# Fitting a helical minibinder to a DUF1788 protein

The site on this bacterial DUF1788 domain-containing protein poses a problem of mixed chemistry. Leucines, phenylalanines and a proline form a greasy surface, with glutamates, arginines and hydroxyl groups close by. A binder has to cover the nonpolar part while leaving the polar groups either a partner or access to water.

Target sequence: MGWLEVMRKLEDKVTATLRGHYHPLDGVPFFRVQYPPQQEHKALLEFRSLAQRLRQAGWHVESISLTEVLRETLIEMLNCPPKKLRERLEELETERERHELQTMLSEHLPERLAEKLFEKLGELPQNSIIILLRTGALFPFVRPSALLSRLEGRINCIVILAYPGMTLGELLEAPPASLHSGYYRGETICWE

Starting minibinder, 63 residues: MEEEKAIKKGVKKYLKRKGKSEEEIKRILSMSIEDIYKYYLQLSKKDKDEFELAIVKLLAQLD

Here is the predicted structure of the unmutated complex.
């Protein structure tokens, strides 16, 4: 299934959901678009075009890069100016006492990433559409399914997750039937 | 590709810092990201923190 068909299918499902004509699986309006990482550049262009089309149709659309969320989260956790982030991270690797700071970063980064995402979302109009891009930035800290699980009870929006598959499947989380929270509950549309 | 390249570059730096041989580094970098994740899961807490920092530094520089 090529990009034209993937995006047409996604747009149709998203629009039908917004108009009350489609009920996503498990009642969660989350859509994962899975593609090979080699397609990442094309995927970003396709999601940009999708966002433009949805906005032209009158919907509120937010496209959020998870590499940006990561950068902003680290700036806050390290209390540094944005232009000093690279230097600060290099210092953490070489400082004698860096283990305690590394542990603090590791233990709190997943929650702080989610908090930063909620900040960037702010108050959204009803029936907003959120497109999450560059989900490779979550490796290895946060599974995309865990991030979506934290969003589920707190937002009332459609979420589109650009999922590079890594994969080629390697970052795909096969939800264990025994994990009732944190597993992926939305719908997947695969490029192939 | 940018994220995958940043991840593998960070993994390479981590492995060199841990004194791994060039052959072992080559072997691990040839693995899928899924298998690299499984390798990461087997690390001690201290080693996980070091692995994570090496990767996050590079991911934070992407545009």
């Amino acid at each position: 299934m090529g990009w034209l068909e993937v995006m047409r299918k996604l747009e149709d499902k998203v629009t039908a959901t917004l108009r009350g004509h489609y009920h996503p699986l498990d009642g969660v309006p989350f859509f994962r678009v899975q593609y090979p990482p080699q397609q990442e550049h094309k995927a970003l262009l396709e999601f940009r075009s999708l966002a433009q089309r949805l906005r032209q149709a009158g919907w509120h659309v937010e496209s959020i890069s998870l590499t940006e969320v990561l950068r902003e989260t680290l700036i806050e956790m390290l209390n540094c100016p944005p232009k000093k982030l690279r230097e600060r991270l290099e210092e953490l690797e070489t400082e004698r006492e860096r283990h305690e700071l590394q542990t603090m970063l590791s233990e709190h980064l997943p929650e702080r990433l989610a908090e930063k995402l909620f900040e960037k979302l702010g108050e959204l109009p009803q029936n907003s559409i959120i497109i999450l891009l560059r989900t490779g930035a979550l490796f290895p800290f946060v599974r995309p399914s865990a991030l979506l699980s934290r969003l589920e009870g707190r937002i009332n929006c459609i979420v589109i997750l650009a999922y590079p598959g890594m994969t080629l499947g390697e970052l795909l989380e096969a939800p264990p039937a025994s994990l009732h929270s944190g597993y992926y509950r939305g719908e997947t549309i695969c490029w192939e | 590709m940018e994220e995958e390249k940043a991840i593998k570059k960070g993994v390479k730096k981590y492995l060199k810092r841990k004194g791994k041989s060039e052959e072992e580094i080559k072997r691990i970098l040839s693995m899928s990201i899924e298998d690299i994740y499984k390798y990461y899961l087997q690390l001690s807490k201290k080693d996980k923190d070091e692995f994570e920092l090496a990767i996050v530094k590079l991911l934070a520089q992407l545009d």

Every structure here was predicted, and every binding outcome was inferred from those models, not measured. In each round a script changed the best design so far, called the reference, and the changes were carried forward only if the variant improved on it.

## 1. E4S and L59E

Together, E4S and L59E brought a large predicted loss. Binder Glu4 had only grazed target Pro37, whereas Leu59, in the binder's fourth helix, had rested against target Ala137. The variant could not be placed reliably on the target. A carboxylate in nonpolar surroundings was the likelier culprit, although neither change was tried alone.

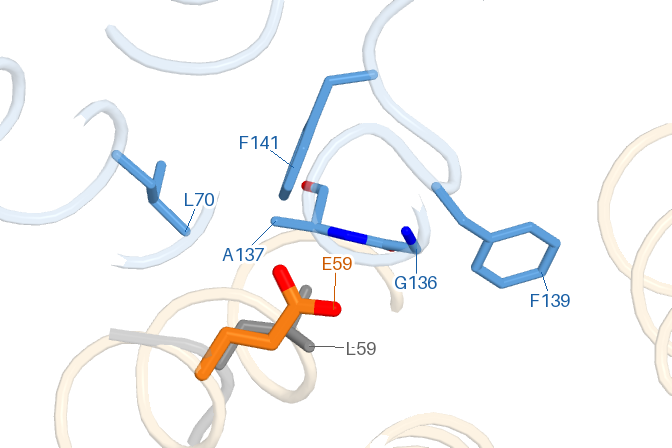
L59E near target Ala137, Phe139 and Phe141, with the old side chain gray, the new one orange and target residues blue. Each close-up shows one of several predicted models, with close polar atoms joined by dashes; the text goes by what most predictions agree on, which may be fewer bonds.

## 2. E50N and L53A

The pairing of E50N with L53A also ended in a large predicted loss. Binder Leu53 had lain against target Leu92, Glu93 and Gln102, while binder Glu50 had only brushed the surface. No dependable arrangement emerged for the variant. Alanine lacks most of leucine's bulk, so it may have left a gap in the interface.

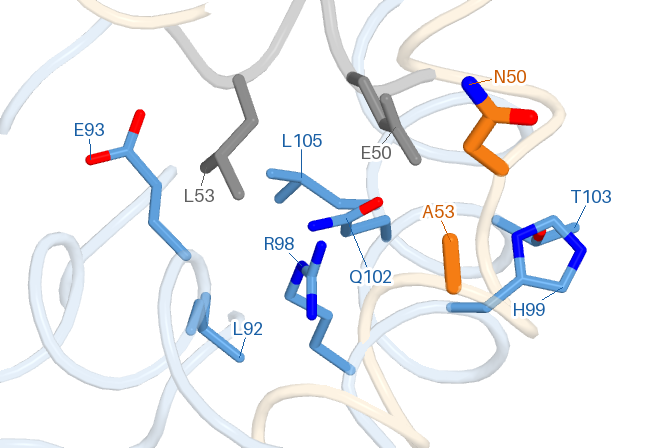
L53A and E50N, laid onto the reference's pose, near target Leu92, Glu93, Arg98 and Gln102.

## 3. I33F and Y37R

With I33F and Y37R, predicted binding was essentially unchanged, and the reference stood. In the binder's third helix, position 33 traded target Phe139 and Met166 for Pro37. Binder Arg37 kept the tyrosine's contacts with target Phe139 and Pro140 and hydrogen-bonded to the Pro140 backbone, but it also approached the positive charge of target Arg143. These effects may have cancelled.

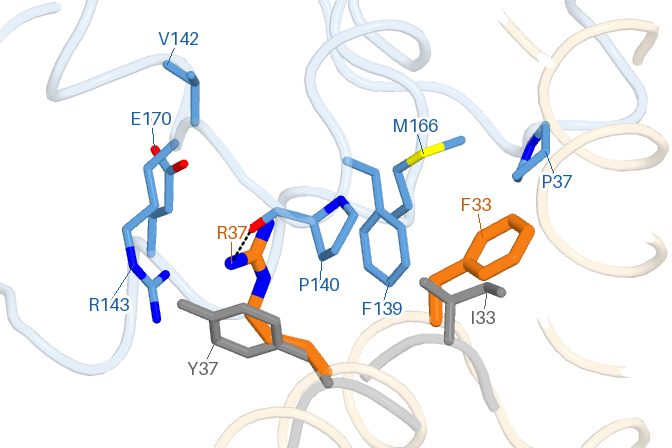
Y37R and I33F with target Pro37, Phe139, Pro140, Arg143 and Met166.

## 4. I33L

On its own, I33L gave a predicted gain and set a new reference. Binder Ile33 had touched target Phe139 and Met166, and leucine kept only Met166, so the contacts did not explain the improvement. Leucine branches farther from the backbone and generally suits a helix better, which may have helped.

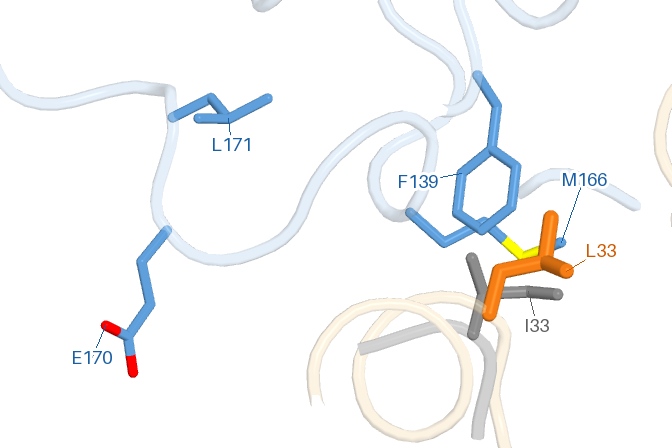
I33L beside target Phe139, Met166, Glu170 and Leu171.

## 5. E34S and L53W

The prediction held level after E34S and L53W, and neither was kept. Serine at binder position 34 removed a negative charge near target Glu170. Binder Trp53 retained target Leu92 and Gln102, left Glu93, and reached Leu89 and Leu105. Elsewhere, binder Asp49 lost its hydrogen bond to target Ser106. Read alongside round 2, this suggested that position 53 accepted extra bulk more readily than its removal.

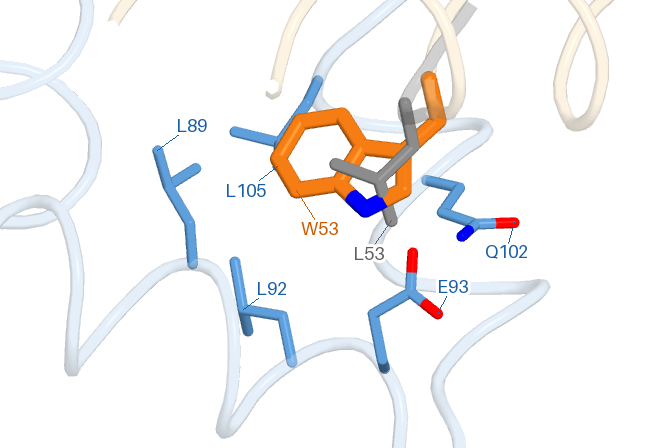
L53W among target Leu89, Leu92, Gln102 and Leu105.

## 6. K57I

K57I made no appreciable difference to predicted binding and was set aside. Binder Lys57 had formed a salt bridge with target Glu93 and touched Leu89 and Glu90. Isoleucine stayed against Leu89 and Glu93, while binder Lys13 took up a bridge to Glu93. That replacement may have masked any cost of removing the charge.

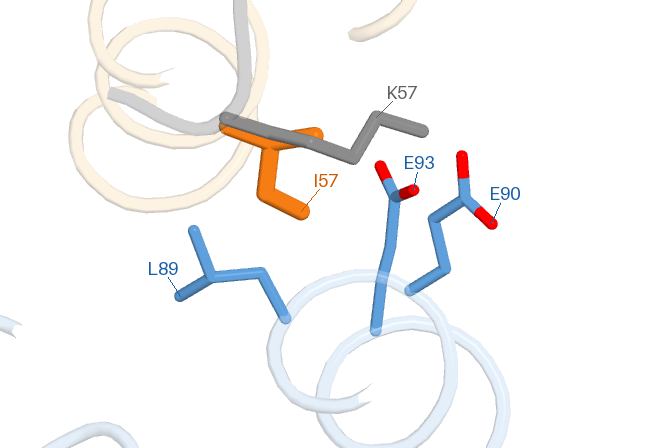
K57I next to target Leu89, Glu90 and Glu93.

## 7. L33I and K45R

Combining L33I with K45R produced a predicted loss. The restored binder Ile33 touched target Phe139 instead of Met166. Binder Lys45 had skimmed target Thr103, Ser106 and Glu107, and arginine skimmed only Ser106. The result agreed with the preference for leucine in round 4, though arginine could have contributed.

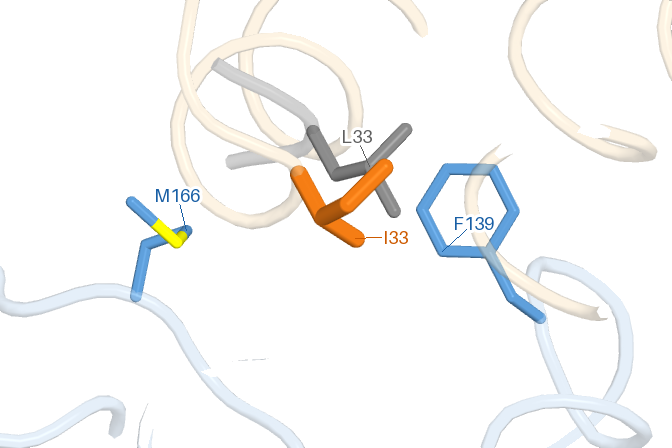
L33I with target Phe139 and Met166.

## 8. E3Q and K45E

For E3Q and K45E, the predicted loss was large. Binder Glu3 had made a salt bridge with target Arg134, despite lying near target Glu40. Glutamine gave up that bridge and hydrogen-bonded to target Thr67 and the backbone of Arg134 and Gly136. Binder Glu45 found no lasting contact. The missing bridge, repulsion between Glu45 and target Glu107, or both could have been responsible.

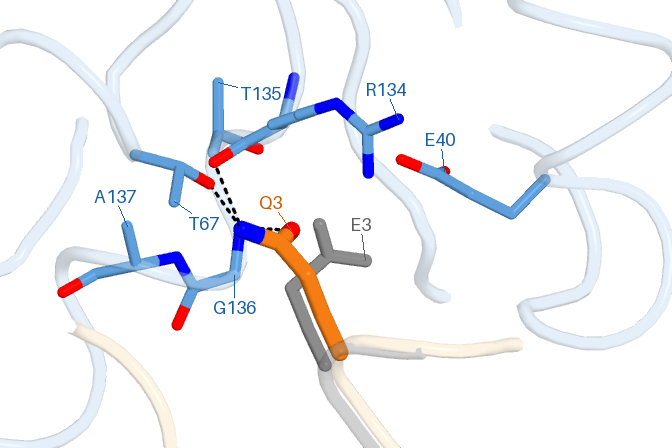
E3Q near target Glu40, Thr67, Arg134 and Gly136.

## 9. V56T and A60L

V56T and A60L led to a large predicted loss. Binder Val56 had nestled among target Leu70, Leu74 and Phe141, and binder Ala60 had lightly touched target Arg71 and the leucines around it. The variant's placement was too uncertain to interpret. Threonine may have put a hydroxyl where it had no partner, and leucine may have been too big for the space at position 60.

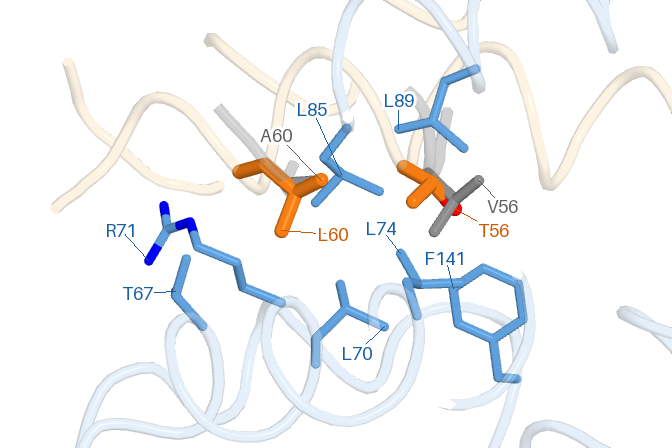
A60L and V56T among target Leu70, Arg71, Leu74, Leu85, Leu89 and Phe141.

## 10. Y37I and K46T

The variant carrying Y37I and K46T suffered a large predicted loss. In the reference, binder Tyr37 had covered target Phe139, Pro140 and Leu168, and binder Lys46 had leaned on target His99. No trustworthy complex was obtained. Isoleucine perhaps lacked the reach shared by tyrosine and arginine, but its effect could not be separated from that of K46T.

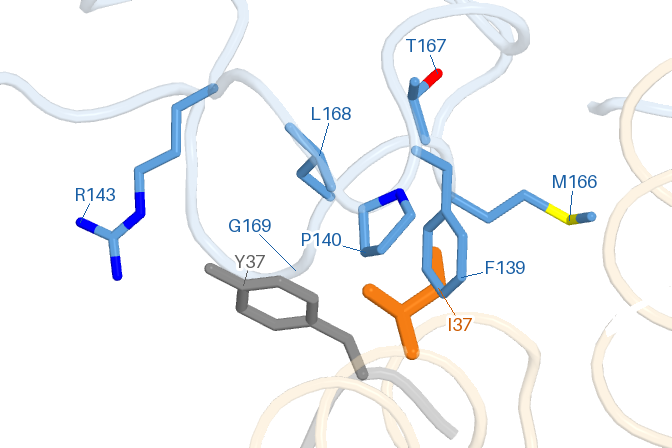
Y37I, laid onto the reference's pose, near target Phe139, Pro140 and Leu168.

## 11. D49E and I55V

D49E and I55V yielded a predicted gain, and both joined Leu33 in the reference. Binder Asp49 had hydrogen-bonded to target Thr103 and Ser106; the longer glutamate kept the Thr103 bond and lay against both residues. Binder Val55 touched target Phe139 and Pro140 more lightly than isoleucine had.

Meanwhile, binder Lys45 gained a salt bridge with target Glu107, and binder Phe51 met target Phe139. The benefit may have come from the helix settling differently, and neither change could be credited alone.

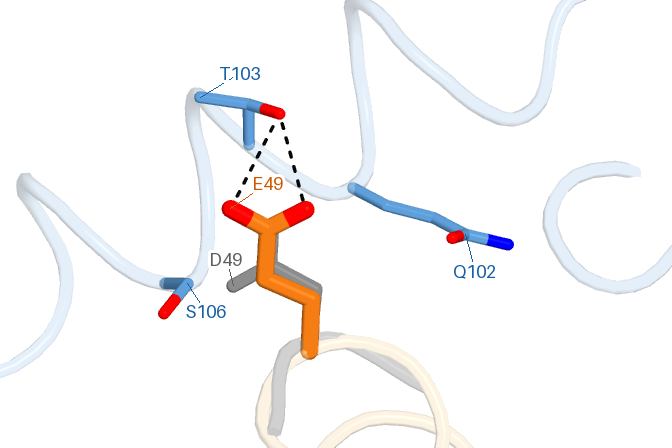
D49E beside target Gln102, Thr103 and Ser106.

## 12. E52F

The single change E52F caused a predicted loss. Binder Glu52 had hydrogen-bonded to target Ser106 while lying against Phe141. Phenylalanine added contacts with target Leu105 and Leu109 but could not make that bond, and neighbouring binder Phe51 lost touch with target Phe139 and Pro140. The new hydrophobic contacts apparently did not repay what they displaced.

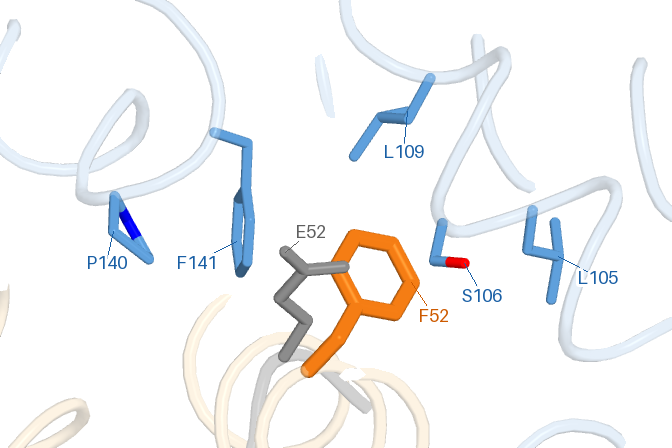
E52F among target Leu105, Ser106, Leu109 and Phe141.

## 13. M1L and Y37E

M1L with Y37E came out as a predicted loss. Binder Met1 had contacted target Pro37, Glu40 and Pro164, whereas leucine only grazed the first two. Binder Glu37 kept target Phe139 and formed a salt bridge with Arg143, but let go of Pro140. Thinner packing at either position may have outweighed the new charge pair.

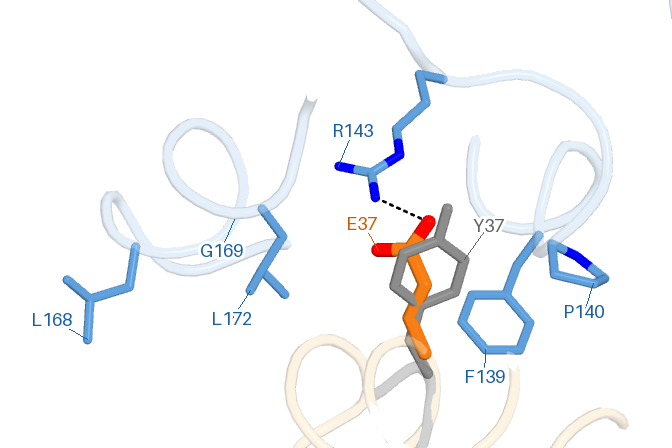
Y37E with target Phe139, Pro140 and Arg143.

## 14. Y40F and A60L

After Y40F and A60L, the model predicted a large loss. Binder Tyr40 had rested on target Pro140, and the backbone of binder Ala60 had hydrogen-bonded to target Arg71. The variant found no convincing position. Both designs containing A60L had now behaved this way, which pointed to crowding at position 60, although each carried a second change.

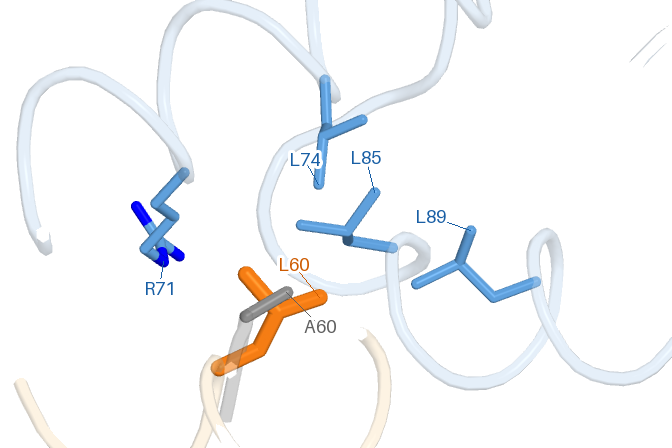
A60L near target Arg71, Leu74, Leu85 and Leu89.

## 15. V56M and D63N

V56M and D63N delivered a predicted gain, and both were kept. Binder Met56 retained valine's contacts with target Leu74 and Phe141 and exchanged Leu70 for Leu89. Binder Asp63 had scarcely met the target, but Asn63 made a backbone hydrogen bond to target Arg134. Binder Val55 and Leu59 also settled against target Pro140 and Phe141, respectively. Flexible, nonpolar methionine plausibly suited this leucine-rich patch, though the two changes were not separated.

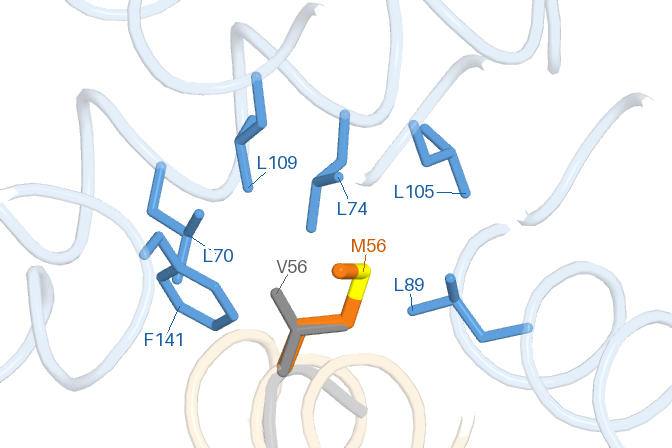
V56M among target Leu70, Leu74, Leu89 and Phe141.

## What this target wants from a binder

The best design came from round 15 and carried I33L, D49E, I55V, V56M and D63N. It showed a large predicted gain over the start, with a confidently modelled interface.

Final sequence: MEEEKAIKKGVKKYLKRKGKSEEEIKRILSMSLEDIYKYYLQLSKKDKEEFELAVMKLLAQLN

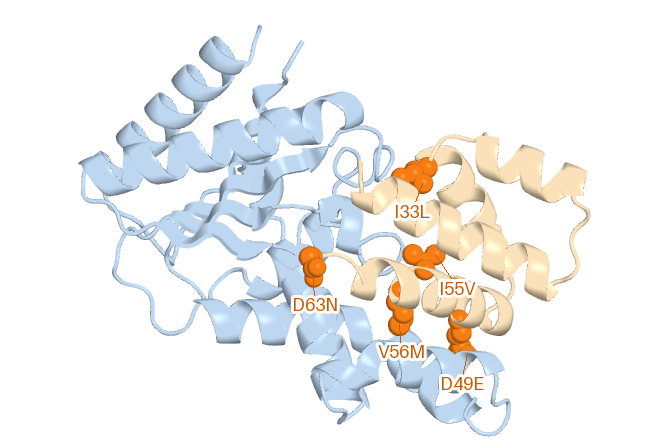
The final complex, with the target pale blue, the binder pale orange and side chains that differ from the start as orange spheres.

The predictions favored a nonpolar face on the binder's fourth helix, set against the target's leucines and Phe141. That meant a bulky residue at 53, methionine at 56, leucine at 59 and a small alanine at 60. Binder Tyr37, Tyr40, Phe51 and Val55 covered the target loop around Pro140. Leucine was preferred to isoleucine at binder position 33, the only gain traced to a single change.

Around this core, the favored designs kept matched polar partners: binder Glu2 and Glu3 with target Arg134, Lys45 with target Glu107, Glu49 with target Thr103, Glu52 with target Ser106, and a positive side chain near target Glu93.

The predictions argued directly against phenylalanine at binder position 52. Less certainly, because these changes came in pairs, they argued against shrinking 53, making 56 or 59 polar, enlarging 60, placing isoleucine or glutamate at 37, and removing the charge at 3 or reversing it at 45.